Interviewer: The target is MOLA814_01668, a UPF0311 protein from Pseudomonadota, and the binder is a 68-residue minibinder.

The target sequence is: MIQTRELFEIALAVPTIVDVGQTPLGGRKIATVTGGTFEGERIRGTVMPSPGGDWLLMRTDGVLTLDVRLTLQTDDGAIIYMSYKGLRHGPPDVMAKLAKGEDVDPSAYYFRATPTFETASETYAWTNRIVSIATGRRIATGPIYQVFEVL

The starting design is: SEERRREAERLRHQIRKLLGYLDVASIFLRAKADSPDLEMDRVEATLDSIPTLTRKLREAFRALAAVQ

Predicted complex (target, then binder):
Amino acid sequence: MIQTRELFEIALAVPTIVDVGQTPLGGRKIATVTGGTFEGERIRGTVMPSPGGDWLLMRTDGVLTLDVRLTLQTDDGAIIYMSYKGLRHGPPDVMAKLAKGEDVDPSAYYFRATPTFETASETYAWTNRIVSIATGRRIATGPIYQVFEVL
Amino acid sequence: SEERRREAERLRHQIRKLLGYLDVASIFLRAKADSPDLEMDRVEATLDSIPTLTRKLREAFRALAAVQ
Repeated sequence: MIQTRELFEIALAVPTIVDVGQTPLGGRKIATVTGGTFEGERIRGTVMPSPGGDWLLMRTDGVLTLDVRLTLQTDDGAIIYMSYKGLRHGPPDVMAKLAKGEDVDPSAYYFRATPTFETASETYAWTNRIVSIATGRRIATGPIYQVFEVL
Repeated sequence: SEERRREAERLRHQIRKLLGYLDVASIFLRAKADSPDLEMDRVEATLDSIPTLTRKLREAFRALAAVQ
């Protein structure tokens, strides 16, 4: 059985999304992450306002792919590069509610990601050596993820 | 007691998360105030969340005081 351990919860501010439009690869949107916070037992801090973004692609089968790169700063000053890919999908009526910013029960849709980390910090060097999984929840300001270290 | 210490730390994590949600709401609303293209449904939902976050913070602080 796969074992996991809570790593942190992270909330992102994603106020606007630039619509590239329908491309040969699908519906392309690019979101700038302008801030956020993360909170965990071993590690906590903020999401830097730049650089950071999500290169979203809506597939023809209705699955939204996420491709996110973030710069985190811990409360004690370490810099961590966090990156993840993910998938979001659900019934069309549920997805329409999420687009309006409604806080729908996360069991009504699928939102999962696989974060990894990179840092020069000695204090947080252990994050370089883990993979993680995350469950997401969409609210009006942006996503909230519960992130778990895979043991 | 160790149980009291663990409960206090859980409550401190909850308080920090709630404060984080308020920070994110503030960042989001500032960006929308500066934007010529407003998404009013998301703005209204964010504004409506602030009283709920404040109430949850008051509850968490009262619980923390009870275990310290």

Where do they meet?

Designer: Two binder helices lie against a patch of target strands and loops. On the target, small residues such as Ala11, Ala13 and Gly36 sit between an acidic area around Glu9 and Glu39 and loops carrying Pro15 and Thr141. All structures and binding effects here are computed, not measured.

Interviewer: What does Gly20Tyr, in the binder's first helix, do in the opening round?

Designer: It is predicted to bind far worse. Gly20 only grazes target Thr37, and with tyrosine the binder cannot be reliably placed. There is probably no room for a ring.

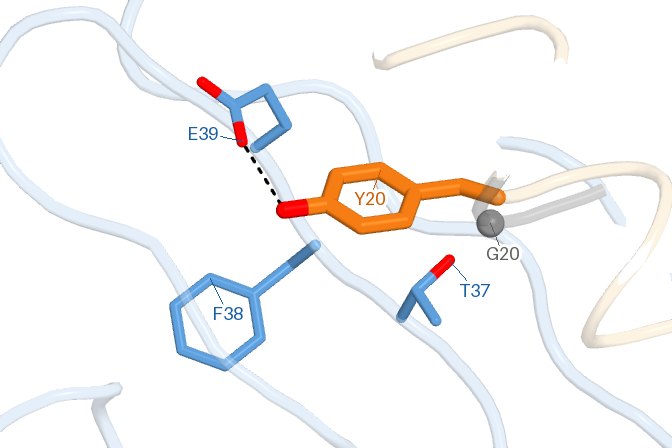
Gly20Tyr is shown with the old side chain gray, the new one orange, and target Thr37, Phe38 and Glu39 blue. The close-ups each come from a single predicted structure, whose polar contacts are dashed; the description keeps to bonds found in a majority of the models.

Interviewer: And Lys17Tyr, a turn earlier?

Designer: It ranks about the same. Lysine rests against target Glu9 and Glu39, while tyrosine keeps only Glu9. The lysine forms no salt bridge, which may be why its charge is dispensable.

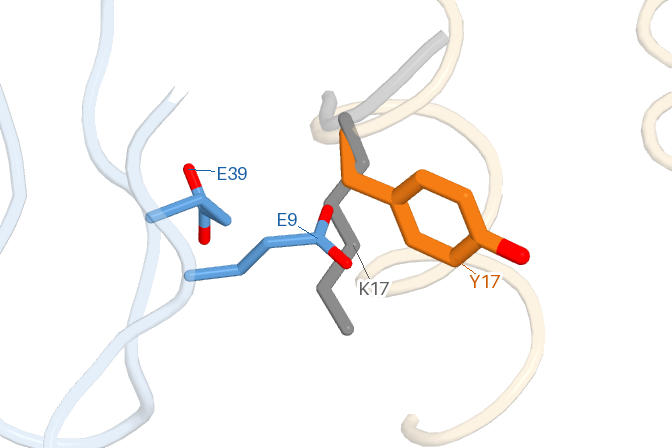
Lys17Tyr appears beside target Glu9 and Glu39.

Interviewer: What about Arg16Gln next door?

Designer: The predicted effect is neutral. Glutamine still touches target Glu39 but gives up the salt bridge. It also removes a positive charge near target Arg44, so loss and relief may cancel.

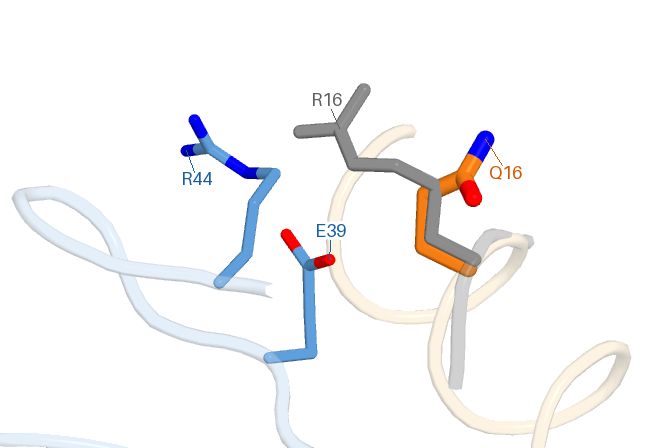
Arg16Gln is drawn with target Glu39 and Arg44.

Interviewer: How does the first-helix pair Lys17Tyr/Asp23Ser fare?

Designer: Predicted binding is essentially unchanged. This time the tyrosine leans on target Glu39 alone, and serine, like the aspartate before it, scarcely reaches target Thr37.

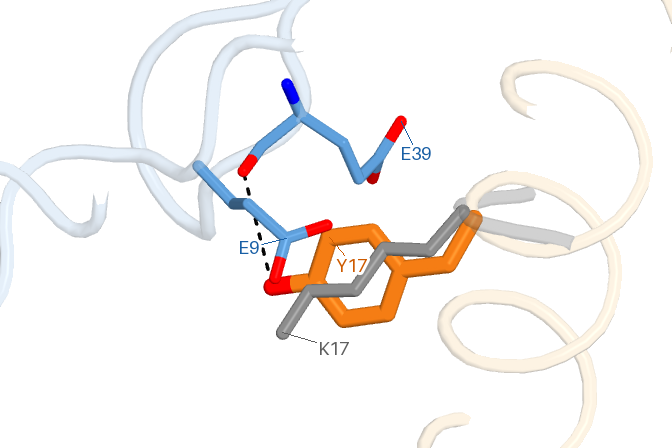
Lys17Tyr is shown with target Glu9 and Glu39.

Interviewer: And Thr46Phe, in the second helix?

Designer: It ranks level with the start. Threonine sits against target Thr141, whereas phenylalanine only brushes Ala140 and Thr141. Binder Ala45 gains contact with target Gly101 as binder Val24 loses Thr141, apparently an even trade.

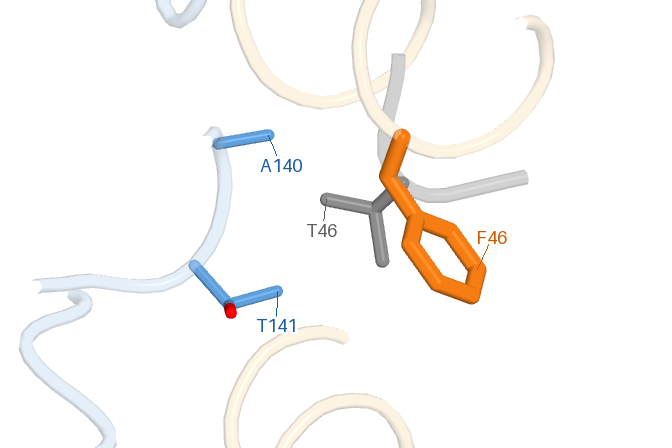
Thr46Phe appears with target Ala140 and Thr141.

Interviewer: What happens with Phe28Asn, late in the first helix?

Designer: It is predicted to bind about as well. The ring covers target Val14, Pro15 and Thr141. Asparagine drops Val14 but hydrogen-bonds to the Thr141 backbone, which may compensate, though several other contacts also shift.

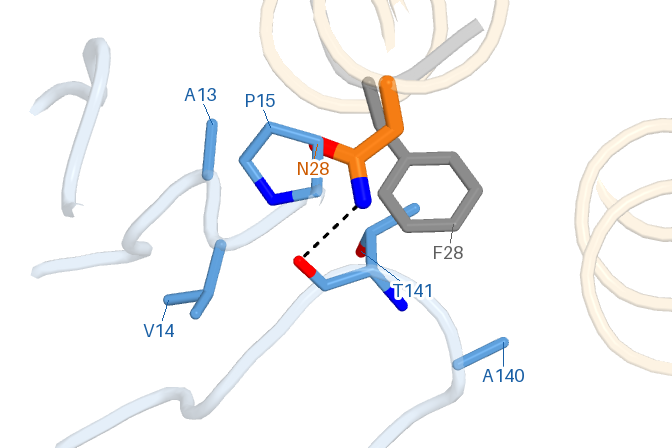
Phe28Asn is drawn among target Val14, Pro15 and Thr141.

Interviewer: And Val24Tyr, a turn back?

Designer: That ranks far lower. Valine nestles among target Ala11, Ala13, Gly36 and Thr141, while the tyrosine variant has no dependable binding position. The helix probably lies too close to the strands for so large a group.

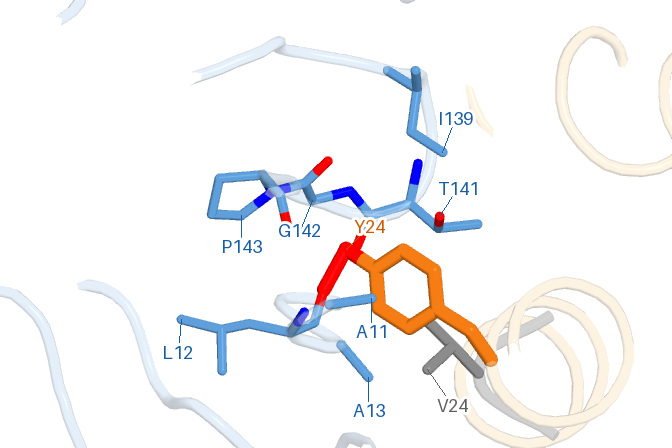
Val24Tyr is shown near target Ala11, Ala13 and Thr141.

Interviewer: What of Ala25Gly/Phe28Ser, in the same helix?

Designer: It is a poorer predicted binder. Position 25 stays marginal to target Thr141, while serine keeps Thr141 but loses Val14 and Pro15. Binder Arg42 also trades its backbone hydrogen bond from target Val14 to Ala99. Reduced loop coverage or a more flexible helix could be responsible.

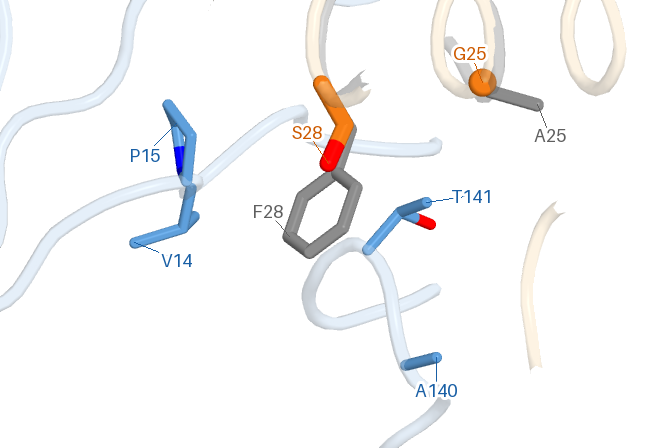
Ala25Gly/Phe28Ser appears with target Val14, Pro15 and Thr141.

Interviewer: And His13Arg/Lys17Asn, earlier in that helix?

Designer: The pair is predicted to bind better and replaces the start as the best design so far. Histidine hydrogen-bonds to target Glu39 and touches Gly40 and Glu41; arginine instead forms a salt bridge with Glu6. Asparagine largely withdraws from Glu9 and Glu39. The new charge pair is a plausible cause, but neither substitution is tested alone.

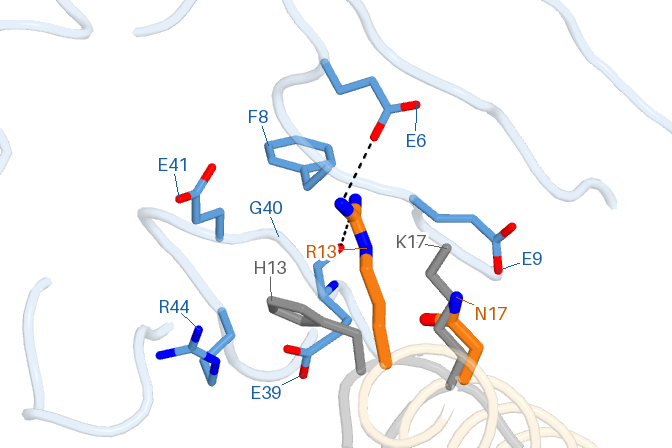
His13Arg/Lys17Asn is drawn with target Glu6, Glu9, Glu39 and Glu41.

Interviewer: On that background, what does Ala25Gly do alone?

Designer: It ranks about the same, with either residue just skimming target Thr141. That points to Phe28Ser, or the combination, as the earlier problem, although the background differs.

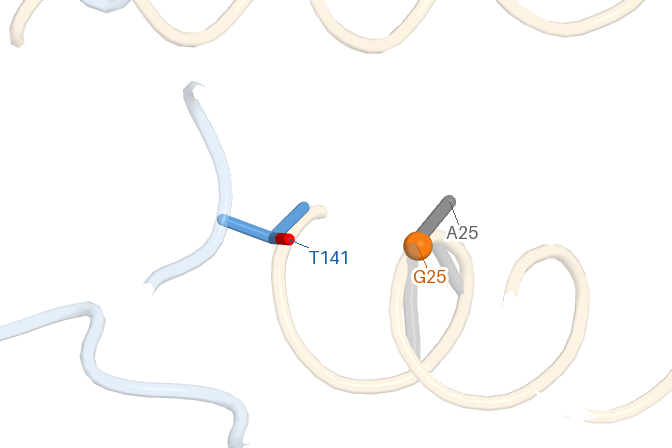
Ala25Gly is shown beside target Thr141.

Interviewer: How about Glu39Asp, in the binder's own loop?

Designer: The predicted effect is negative. The binder's glutamate has faint contact with target Pro15, and the shorter aspartate has no stable partner on the target. So small a loss does not really explain the result.

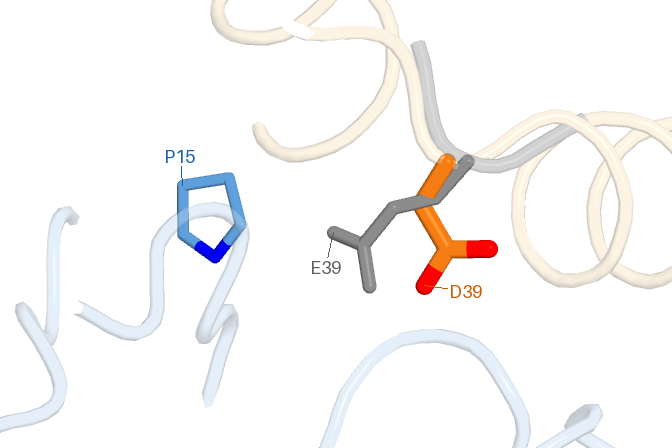
The binder's Glu39Asp appears with target Pro15.

Interviewer: And Val24His?

Designer: It is a far poorer predicted binder. Valine's fit against target Ala11, Ala13, Gly36 and Thr141 gives way to an uncertain placement. Like tyrosine, histidine is probably too bulky and polar for this spot.

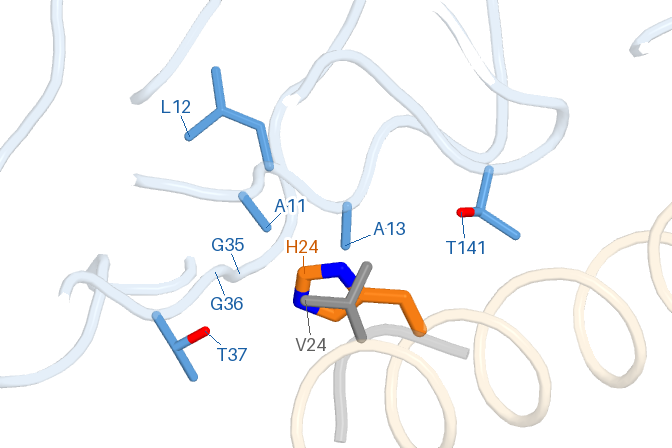
Val24His is drawn among target Ala11, Ala13, Gly36 and Thr141.

Interviewer: What does Asn17Arg do?

Designer: It ranks higher and joins Arg13 in the best design so far. Where asparagine hardly reaches target Glu9 and Glu39, arginine lies along both and forms a salt bridge with Glu6. Binder Arg16 also gains contact with target Arg44. A long, positive side chain seems to suit this acidic area.

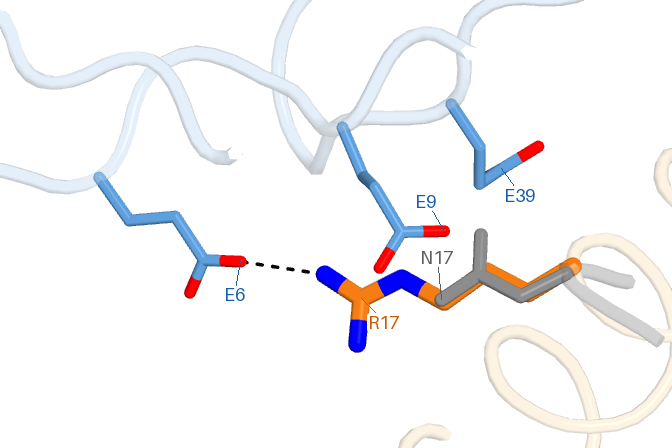
Asn17Arg is shown with target Glu6, Glu9 and Glu39.

Interviewer: And Lys32Tyr, toward the end of the first helix?

Designer: It is predicted to bind worse. Both residues touch target Pro15 and hydrogen-bond to its backbone, and binder Phe28 even picks up target Val14. The contacts leave the decline unexplained.

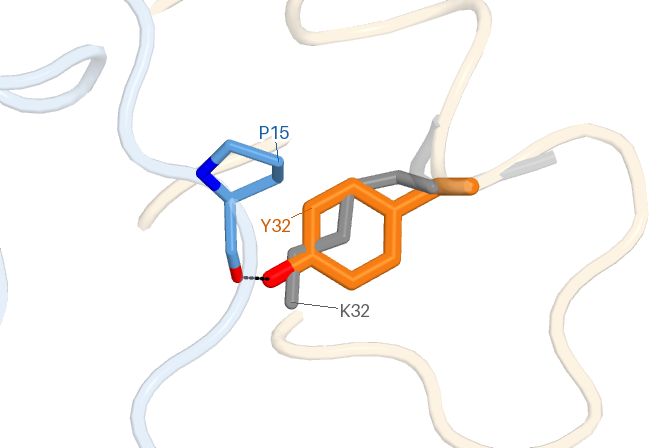
Lys32Tyr appears beside target Pro15.

Interviewer: How does Ile27Met/Phe28Val fare in that helix?

Designer: It ranks lower. Methionine keeps isoleucine's contacts with target Ala13 and Gly35 but loses Thr34. Valine keeps the ring's contacts with Pro15 and Thr141 and adds Ala13. The fit may be looser, but neither substitution can be singled out.

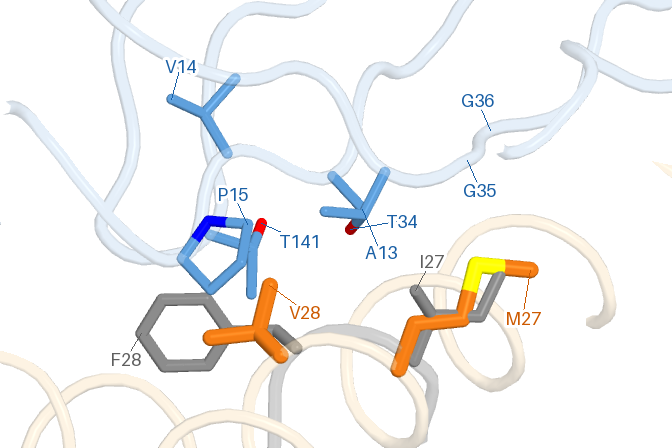
Ile27Met/Phe28Val is drawn with target Ala13, Pro15, Thr34, Gly35 and Thr141.

Interviewer: And Arg17Asn/Arg42Tyr, one in each helix?

Designer: The predicted effect is strongly negative. Position 17 loses its salt bridge to target Glu6. Arg42 hydrogen-bonds to the backbones of target Val14 and Ala140, whereas tyrosine bonds to the Ala99 backbone and rests against Ala99, Lys100, Gly101 and Ala140. Undoing Asn17Arg probably explains part of the drop, and losing Arg42's bonds may add to it.

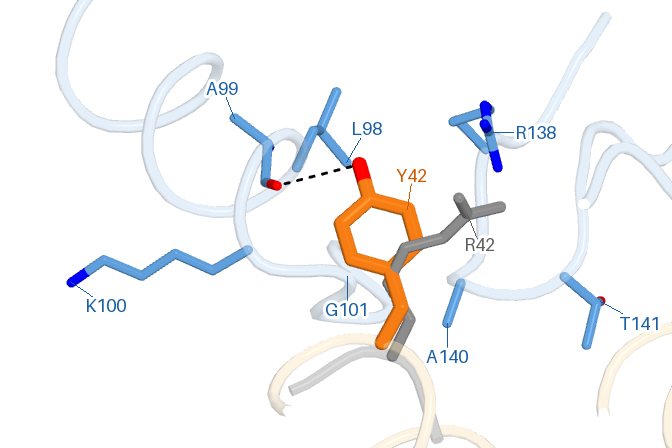
Arg42Tyr is shown with target Ala99, Lys100, Gly101 and Ala140.

Interviewer: Which design comes out best overall?

Designer: The one carrying His13Arg/Lys17Arg, which is predicted to bind far better than the start and has a confidently modelled interface.

Its sequence is: SEERRREAERLRRQIRRLLGYLDVASIFLRAKADSPDLEMDRVEATLDSIPTLTRKLREAFRALAAVQ

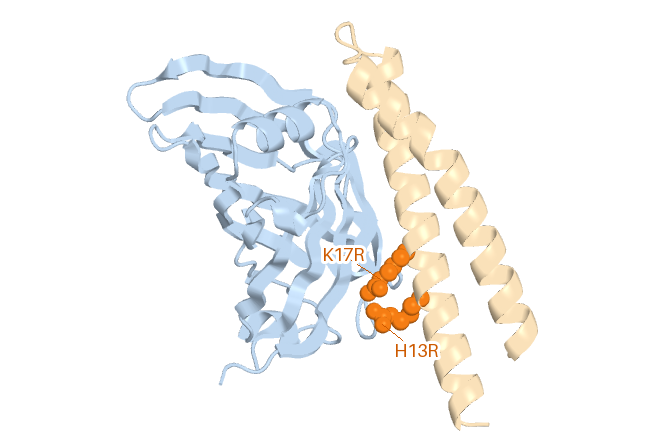
The whole complex shows the target pale blue and the binder pale orange, with the His13Arg/Lys17Arg side chains as orange spheres.

Interviewer: So what does this target want from a binder?

Designer: The predictions favor long, positive side chains facing target Glu6, Glu9 and Glu39. Binder Arg17 is the clearest case. Arg13 is less certain, since it arrives in a pair and is not among the final design's main contacts.

In the middle, they favor a close fit from binder Gly20 and Val24, flanked by Ile27 and by Tyr21, which hydrogen-bonds to target Glu9 but is never varied. At the target's loops, they favor keeping binder Lys32 and Arg42, both backbone hydrogen-bond partners, and a residue at 28 that reaches target Pro15, such as phenylalanine or asparagine. Binder positions 16, 23, 25 and 46 tolerate the substitutions tried. The predictions argue against shortening the binder's Glu39, against tyrosine at 32, and above all against bulky rings at 20 or 24.